# Redesigning a nanobody against a plug domain, one step at a time

The target is a TonB-dependent receptor plug domain-containing protein from *Portibacter lacus*, possibly one domain of the full protein.

Target sequence: MNPEPSVDLVGHLRKFSGVRINGQGRSAQVFIRSQNKGESKVAFFVDGKQMYSFADTYVLVSGTKLEYIEVLKDPGDVAFYGVRGSEGVINIKTR

Starting nanobody: QVQLQESGGGLVQAGGSLRLSCAASGNSFSFYYMGWYRQAPGKEREFVAAIDLDGDANYADSVKGRFTISRDNAKNTVYLQMNSLKPEDTAVYYCASTPRGYWGQGTQVTVSS

Here is the predicted structure of the unmutated complex.
Amino acid sequence: MNPEPSVDLVGHLRKFSGVRINGQGRSAQVFIRSQNKGESKVAFFVDGKQMYSFADTYVLVSGTKLEYIEVLKDPGDVAFYGVRGSEGVINIKTR
Amino acid sequence: QVQLQESGGGLVQAGGSLRLSCAASGNSFSFYYMGWYRQAPGKEREFVAAIDLDGDANYADSVKGRFTISRDNAKNTVYLQMNSLKPEDTAVYYCASTPRGYWGQGTQVTVSS
Repeated sequence: MNPEPSVDLVGHLRKFSGVRINGQGRSAQVFIRSQNKGESKVAFFVDGKQMYSFADTYVLVSGTKLEYIEVLKDPGDVAFYGVRGSEGVINIKTR
Repeated sequence: QVQLQESGGGLVQAGGSLRLSCAASGNSFSFYYMGWYRQAPGKEREFVAAIDLDGDANYADSVKGRFTISRDNAKNTVYLQMNSLKPEDTAVYYCASTPRGYWGQGTQVTVSS
């Protein structure tokens, strides 16, 4: 339970075109583009560091003030991350 | 506050080599990825190469086999060795922590034919 009236990471991500989310909270699955096959393969980065999972990402940024969120799907942007980024990247910068 | 500073650019003849460096300064941040983009006049920026903390590197197809990225984690510095340079490699080269994160001011590389 979050006692503060704030938008959580899932709420922030729902605002992006091309992002689709199943579920809520730390257990949500995040997809980029129209992919609906199996489990989410989107790679998450916080302040440049790759996260092991969306759940870890969710917990890490909870209560943190966010500077920006990038949803990266273009080949030129995801190439930066190699094969880890091939199914899309969400990059988060905190303050 | 983090700043990225590129160096090593210059004028070189086609077929030549240059080595670029990018040092991160400010607080002691450990970036998982560091890399390079480039932008020629009138063109969109282009991914060149990136390397993670473990030394795994990714390259654009246009530079594979000619460019090598490396890093010195103790100095928080990344290097780009550019061999067999071509006139189409002429651009401002930017060091970056992510595609849209911290970026340096750029260093000019000009390859004459």

Structures and outcomes alike were computed by a prediction model, not measured, and real binding may differ. Residues are numbered sequentially along each chain.

## Tyr33Phe, Thr98Glu and Arg100Leu

The first step made three mutations in the nanobody: tyrosine 33 to phenylalanine, threonine 98 to glutamate and arginine 100 to leucine. With them, the binder was predicted to hold the target less avidly than the starting design, which remained the working design.

Tyr33 had rested against the target's Phe45, Phe80 and Tyr81 and hydrogen-bonded to Arg84; Phe33 kept the three contacts but not the bond. Glu98 settled against Phe80 and Tyr81, with a hydrogen bond to Tyr81. Arg100 had touched Leu72 and formed a salt bridge with Asp77, whereas Leu100 only grazed Tyr68 and Lys93. Losing that charge pair without gaining a good oily contact may have hurt, though the three mutations cannot be separated.

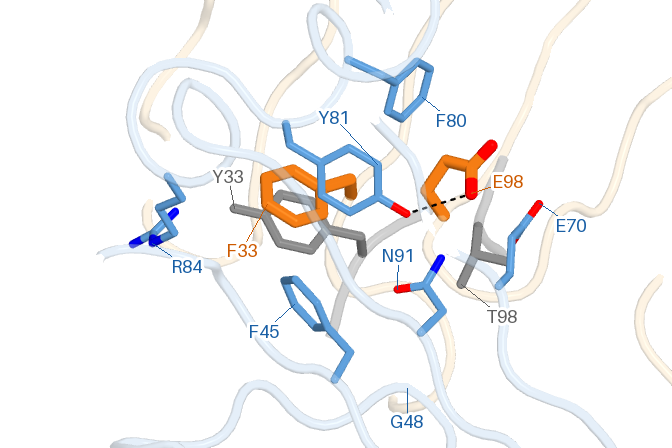
Tyrosine 33 to phenylalanine and threonine 98 to glutamate near target residues Phe45, Phe80, Tyr81 and Arg84, with the old side chains gray, the new ones orange and the target blue. Only one of the repeated predictions is pictured each time, with dashes for its possible hydrogen bonds; the text goes by what most predictions agree on, which may be fewer bonds.

## Phe29Ser, Ser30Ile and Arg100Leu

The next step combined phenylalanine 29 to serine, serine 30 to isoleucine and, again, arginine 100 to leucine. The model expected this variant to bind about as well as the working design, which was kept.

Positions 29 and 30 had no steady contact with the target before or after. Leu100 again gave up the salt bridge with Asp77, but this time it lay against Glu70 and Leu72, and its backbone hydrogen-bonded to Glu70. Oily contact with Leu72 may have made up for the lost charge pair.

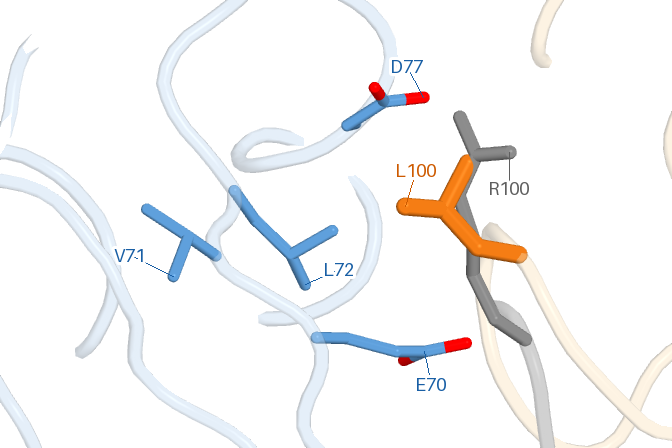
Arginine 100 to leucine beside target residues Glu70, Leu72 and Asp77.

## Tyr32Phe, Thr98Ser and Arg100Gly

This step changed tyrosine 32 to phenylalanine, threonine 98 to serine and arginine 100 to glycine. Relative to the working design, the trio was predicted to make a poorer binder, so none of it was carried forward.

In the working design, Tyr32 lay on Gly48 and Lys49, Thr98 made only light contacts, and Arg100 held Leu72 and Asp77. The variant's predicted placement was too uncertain for its new contacts to be read. Glycine has no side chain with which to replace either of arginine's interactions, which may be part of the reason.

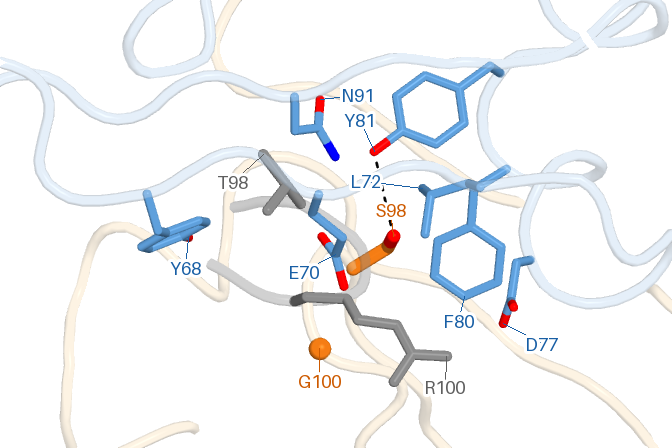
Threonine 98 to serine and arginine 100 to glycine near target residues Glu70, Leu72, Asp77 and Tyr81.

## Ala50Gly, Asp52Val, Asp56Ser and Tyr102Glu

Four mutations came together here: alanine 50 to glycine, aspartate 52 to valine, aspartate 56 to serine and tyrosine 102 to glutamate. Provided they were present, the binder's hold on the target was expected to loosen, and the working design stood.

Ala50 had touched Phe80, and Asp52 and Asp56 had both formed salt bridges with Arg84; Tyr102 had no steady target contact. The variant again lacked a trustworthy placement, so its contacts are unknown. Valine cannot make the polar interactions open to aspartate, one possible cause among four changes.

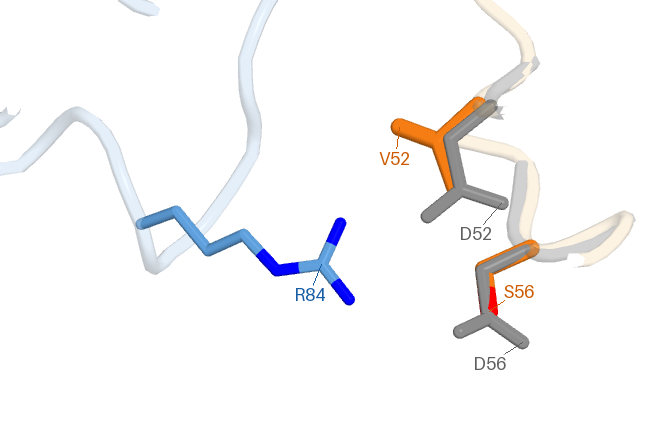
Aspartate 52 to valine and aspartate 56 to serine near target Arg84, with the variant laid onto the earlier design's pose.

## Phe29Ser, Tyr33Phe and Arg100Leu

This step joined phenylalanine 29 to serine, tyrosine 33 to phenylalanine and arginine 100 to leucine. The variant was predicted to bind about as well as the working design, which did not change.

Phe33 kept its contacts with Phe45, Phe80 and Tyr81 and also touched Arg84, although the hydrogen bond to Arg84 was gone. Leu100 lay on Glu70 and Leu72, with a backbone hydrogen bond to Glu70. Asp56 lost its salt bridge with Arg84, and position 29 stayed clear of the target. The aromatic ring at 33 probably preserved most of what tyrosine had offered.

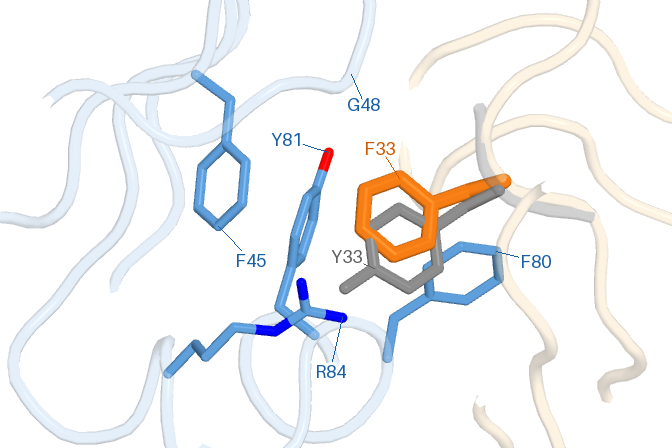
Tyrosine 33 to phenylalanine beside target residues Phe45, Phe80, Tyr81 and Arg84, with the old binder laid onto the new pose.

## Met34Gly, Ser97Asn and Arg100Met

The mutations here were methionine 34 to glycine, serine 97 to asparagine and arginine 100 to methionine. With them, the binder was expected to bind the target less avidly, and the working design was retained.

Positions 34 and 97 had only slight contact with Phe80, before and after. Met100 touched Glu70 and Leu72 but lost the salt bridge with Asp77. Leu100 had lost the same bridge without a predicted penalty in two earlier combinations, so the contacts do not settle what went wrong here.

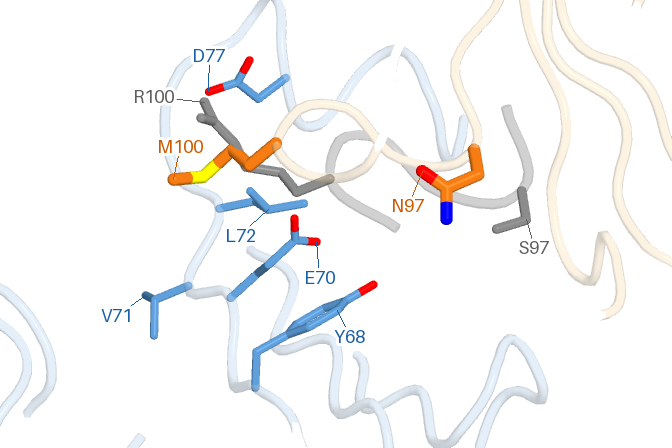
Serine 97 to asparagine and arginine 100 to methionine near target residues Glu70, Leu72 and Asp77.

## Phe29Ser, Ser30Ile, Tyr33Phe and Thr98Glu

This step brought together phenylalanine 29 to serine, serine 30 to isoleucine, tyrosine 33 to phenylalanine and threonine 98 to glutamate, leaving Arg100 in place. Relative to the working design, the set was predicted to make a better binder, and all four mutations were carried forward.

Phe33 touched Phe45, Phe80, Tyr81 and Arg84. Glu98 now hydrogen-bonded to Asn91, despite lying close to the like-charged Glu70. Elsewhere, Asp56 lost its salt bridge with Arg84 and Asn58 its hydrogen bond to the backbone of Phe80. Positions 29 and 30 still made no steady contact. The new polar link to Asn91 may have helped, but no single mutation can take the credit.

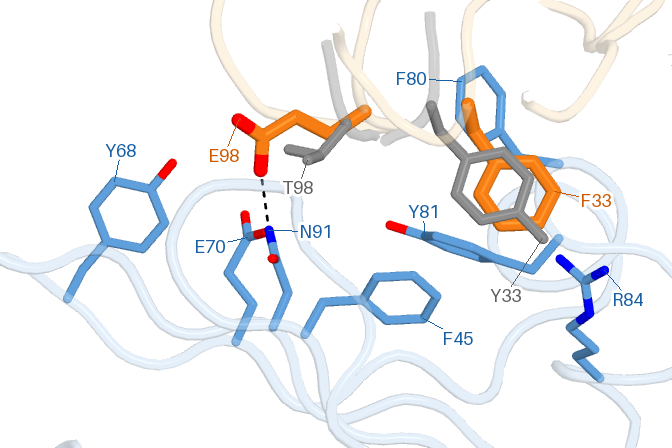
Tyrosine 33 to phenylalanine and threonine 98 to glutamate near target residues Phe45, Phe80, Tyr81 and Asn91.

## Asp52Asn, Gly101Asn and Tyr102Trp

Onto that design went aspartate 52 to asparagine, glycine 101 to asparagine and tyrosine 102 to tryptophan. Provided these were present, the binder's hold was predicted to tighten, and all three joined the working design.

Asn52 gave up the salt bridge with Arg84 and found no steady contact in its place; positions 101 and 102 had none before or after. The whole pose shifted, however. Tyr32 gained contact with Asp47, Phe33 with Gly48 and Tyr37 with Gly76, while Phe33 released Arg84 and Pro99 released Asp77 and Phe80. The mutated residues' own contacts do not explain the gain, which may have come through the shift.

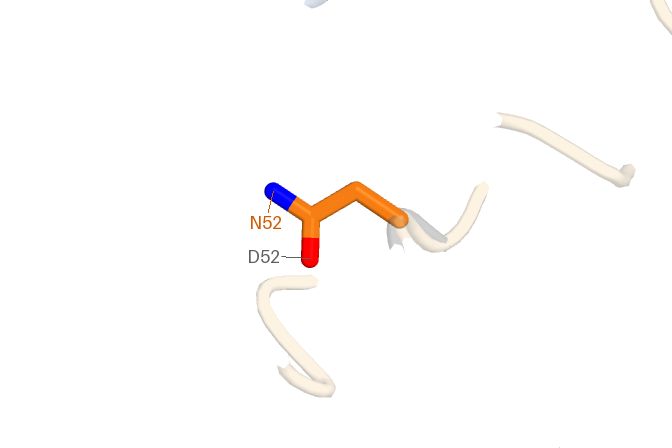
Aspartate 52 to asparagine, with the old binder laid onto the new pose and no target residue close enough to be drawn.

## Ser29Asp, Phe33Val and Arg100Val

The next mutations were serine 29 to aspartate, phenylalanine 33 to valine and arginine 100 to valine. The variant was expected to bind far less avidly than the working design, which was left as it was.

Asp29 gained a salt bridge with Lys49. Val33, however, kept only Phe80 and Tyr81, losing Phe45 and Gly48. Arg100 had touched Leu72, Phe80 and Tyr81, paired with Asp77 and made a backbone hydrogen bond to Glu70; Val100 touched Glu70 alone. The pose shifted too, and Tyr32 lost Asp47 and Gly48. Valine's small side chain probably covered too little of the target at 33 and 100.

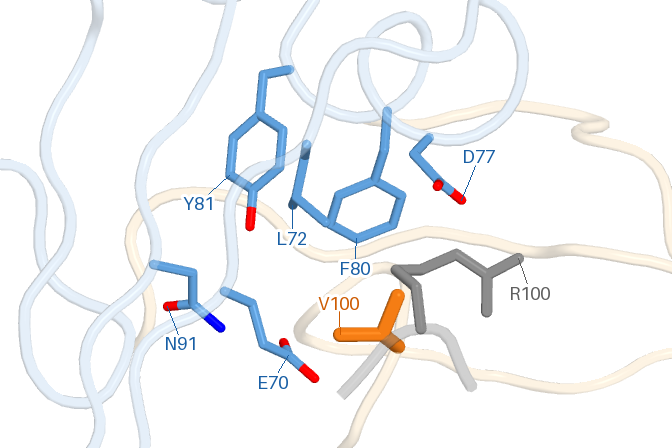
Arginine 100 to valine near target residues Glu70, Leu72, Asp77, Phe80 and Tyr81.

## Asp56Ser, Arg100Leu and Asn101Lys

This step applied aspartate 56 to serine, arginine 100 to leucine and asparagine 101 to lysine. With them, the binder was predicted to bind more avidly, and the three were added to the working design.

Leu100 lost the salt bridge with Asp77 but still touched that residue along with Leu72, Phe80 and Tyr81, and kept the backbone hydrogen bond to Glu70. Positions 56 and 101 had no steady contact in either version. Around them, Tyr32 gained Lys93, Pro99 gained Glu70, and Asn52 formed a hydrogen bond to the backbone of Gly48, while Phe33 lost Gly48. An oily side chain plausibly suits the neighborhood of Leu72, Phe80 and Tyr81, though three mutations arrived together.

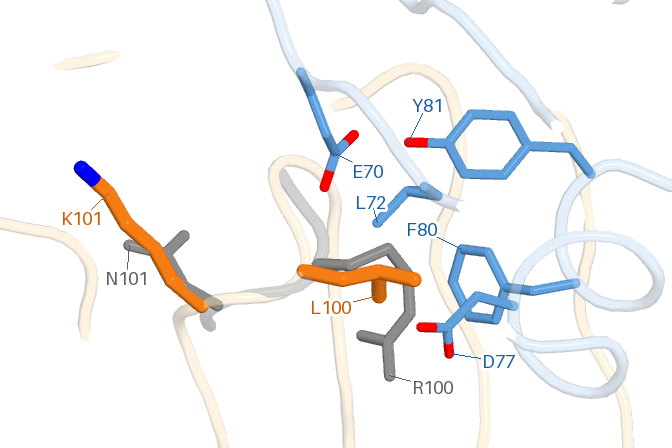
Arginine 100 to leucine and asparagine 101 to lysine near target residues Glu70, Leu72, Asp77, Phe80 and Tyr81.

## Asn52Thr, Asn58Val and Glu98Arg

Here asparagine 52 became threonine, asparagine 58 became valine and glutamate 98 became arginine. Relative to the working design, this was predicted to be a much poorer binder, and the mutations were dropped.

Arg98 formed salt bridges with Glu70 and Asp77 and touched Leu72, Phe80 and Tyr81, but the bond to Asn91 was lost. Thr52 no longer bonded to the backbone of Gly48, nor Val58 to that of Phe80, though Val58 still touched Gly82. The backbone hydrogen bonds from Ile30 to Lys93 and from Leu100 to Glu70 also vanished. The new charge pairs apparently did not repay so many lost polar links.

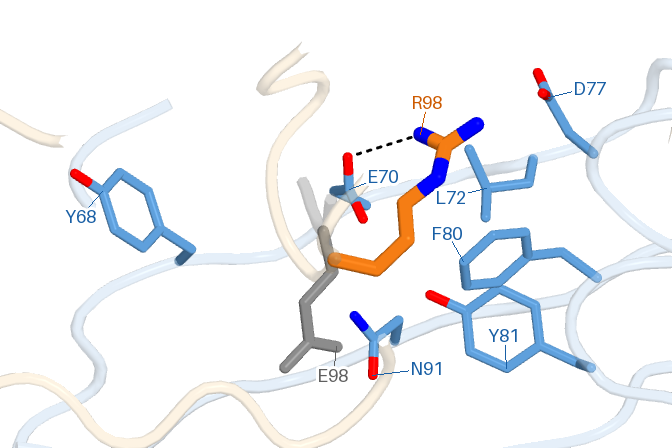
Glutamate 98 to arginine near target residues Glu70, Leu72, Asp77, Tyr81 and Asn91.

## Ile30Arg, Phe33Leu and Asn58Ser

This step tried isoleucine 30 to arginine, phenylalanine 33 to leucine and asparagine 58 to serine. Provided these were present, the binder's hold was expected to loosen, so the working design stayed.

Ile30 had made a backbone hydrogen bond to Lys93; Arg30 merely brushed that residue. Leu33 kept Phe80 and Tyr81 but lost Phe45. Ser58 bonded to the backbone of Ala79 instead of Phe80 and left Gly82, and Tyr32 lost Lys93. Placing arginine beside a lysine of like charge may have contributed.

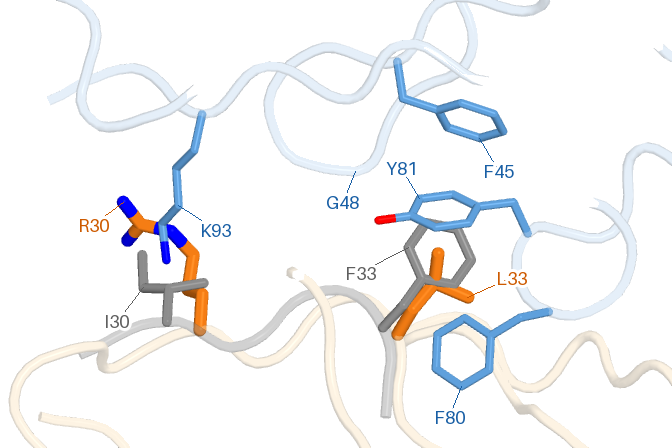
Isoleucine 30 to arginine and phenylalanine 33 to leucine near target residues Phe45, Phe80, Tyr81 and Lys93.

## Ser28Thr, Ile30Tyr and Glu98Thr

The mutations in this step were serine 28 to threonine, isoleucine 30 to tyrosine and glutamate 98 to threonine. The variant was predicted to bind the target far less avidly than the working design, which was kept.

Position 28 had no steady contact either way. Tyr30 lost the backbone bond to Lys93 and only skimmed Glu67 and Tyr68. Thr98 touched Phe80 and Tyr81 and bonded to Tyr81, not Asn91. Lys101 gained a salt bridge with Asp77, but Tyr32 lost Lys93 and Pro99 lost Glu70. Threonine, shorter and uncharged, may be a weak substitute for glutamate's link to Asn91.

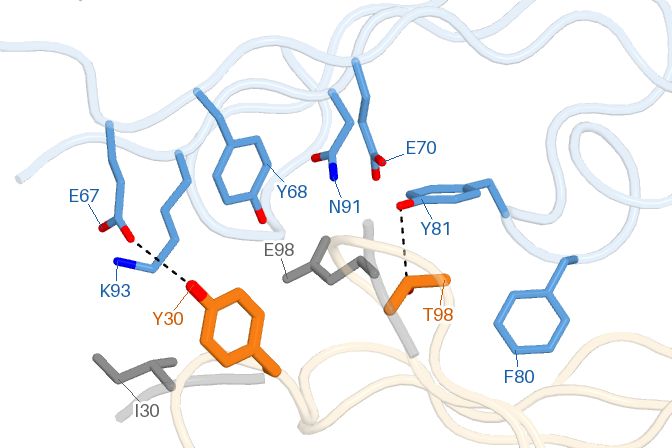
Isoleucine 30 to tyrosine and glutamate 98 to threonine near target residues Glu67, Tyr68, Tyr81, Asn91 and Lys93.

## Phe33Ala, Glu98Gln and Pro99Tyr

This step made phenylalanine 33 to alanine, glutamate 98 to glutamine and proline 99 to tyrosine. With them, the binder was expected to bind much less avidly, and nothing was carried forward.

Ala33 touched only Phe80. Gln98 lay on Phe45, Gly48 and Tyr81, with backbone hydrogen bonds to Tyr81 and Asn91. Tyr99 left Glu70, kept Tyr68, and gained Asp47 and Asn91 along with hydrogen bonds to the backbone of Asp47 and Gly48. The pose shifted, and Ile30 and Tyr32 both lost Lys93. Despite these gains, removing the aromatic ring at 33 probably cost important contact.

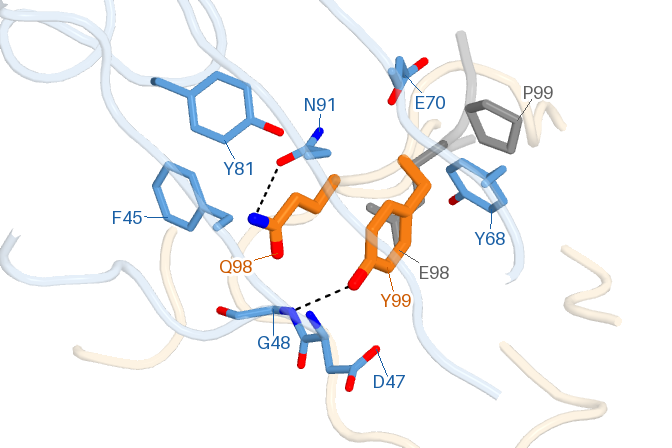
Glutamate 98 to glutamine and proline 99 to tyrosine near target residues Asp47, Gly48, Tyr68, Glu70 and Asn91.

## Tyr32Leu, Asn52Gly and Leu100Arg

Here tyrosine 32 became leucine, asparagine 52 became glycine and leucine 100 returned to arginine. Relative to the working design, the result was predicted to be a far poorer binder, and the working design held its place.

Leu32 kept Asp47 and Gly48 but lost Lys93, and Gly52 lost the bond to the backbone of Gly48. Arg100 kept only its backbone hydrogen bond to Glu70, without regaining the salt bridge with Asp77. Ile30 lost Lys93 and Pro99 lost Glu70. The lost oily contact at 100 is a likely contributor.

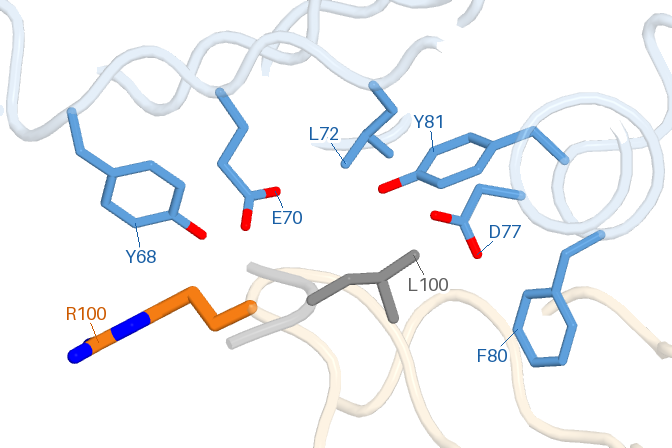
Leucine 100 to arginine near target residues Glu70, Leu72, Asp77, Phe80 and Tyr81.

## Tyr32Trp, Gly35Met, Asn52Asp and Pro99Asp

This step combined tyrosine 32 to tryptophan, glycine 35 to methionine, asparagine 52 to aspartate and proline 99 to aspartate. Provided they were present, the binder's hold was predicted to loosen greatly, and the working design was unchanged.

Tyr32 had touched Asp47, Gly48 and Lys93, Asn52 had bonded to the backbone of Gly48, and Pro99 had lain on Tyr68 and Glu70; Gly35 met Phe80 only lightly. The variant's placement was too uncertain to show what replaced them. Aspartate at 99 would put a negative charge near Glu70, a plausible source of repulsion.

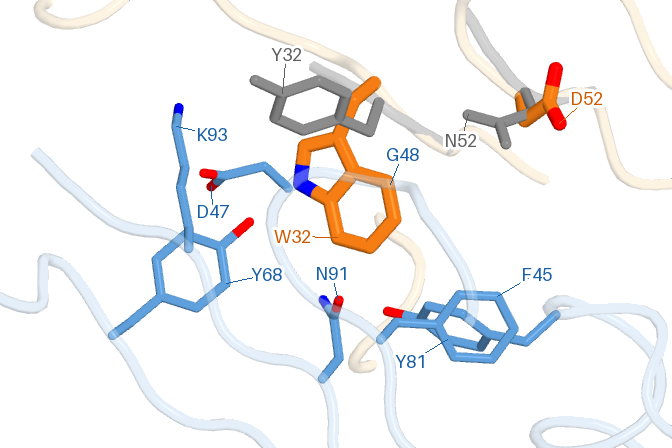
Tyrosine 32 to tryptophan and asparagine 52 to aspartate near target residues Asp47, Gly48 and Lys93, with the variant laid onto the earlier design's pose.

## The final design

The best design was the one reached with aspartate 56 to serine, arginine 100 to leucine and asparagine 101 to lysine. It was predicted to bind far more avidly than the starting nanobody, from which it differs at positions 29, 30, 33, 52, 56, 98, 100, 101 and 102.

Final nanobody: QVQLQESGGGLVQAGGSLRLSCAASGNSSIFYFMGWYRQAPGKEREFVAAINLDGSANYADSVKGRFTISRDNAKNTVYLQMNSLKPEDTAVYYCASEPLKWWGQGTQVTVSS

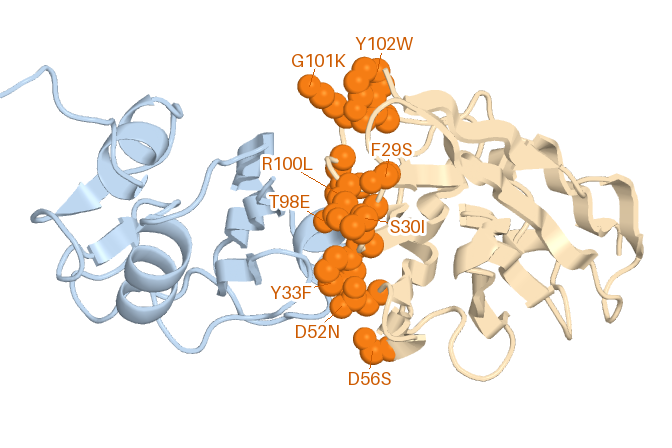
The whole final complex, with the target pale blue, the binder pale orange and the side chains that differ from the start shown as orange spheres.

## What this target wants from a binder

The predictions favor an aromatic side chain at binder position 33, against the target's Phe45, Phe80 and Tyr81. Phenylalanine served there, while valine, leucine and alanine appeared only in weaker variants. Framework residues Tyr37 and Phe47 also lean on Phe80, though neither was tested.

Position 100 favors leucine in the final setting, beside Leu72, Phe80 and Tyr81. In the starting design, leucine and arginine seemed interchangeable in some combinations. Glycine, methionine and valine all came with predicted losses.

At 98, glutamate looks best when it reaches Asn91; in the first step it bonded to Tyr81 instead, and that variant fared worse. Asparagine suits 52 and 58, where its side chain bonds to the backbone of Gly48 and Phe80. Tyrosine at 32 and proline at 99 were never improved upon, and isoleucine at 30 supplies a backbone bond to Lys93.

The predictions advise against small side chains at 33 and 100, positive charge at 30 near Lys93, and negative charge at 99 near Glu70. They also caution against trading several polar links for a new salt bridge. Every one of these lessons comes from mutations made in groups, so each is a lead to test singly, not a settled rule.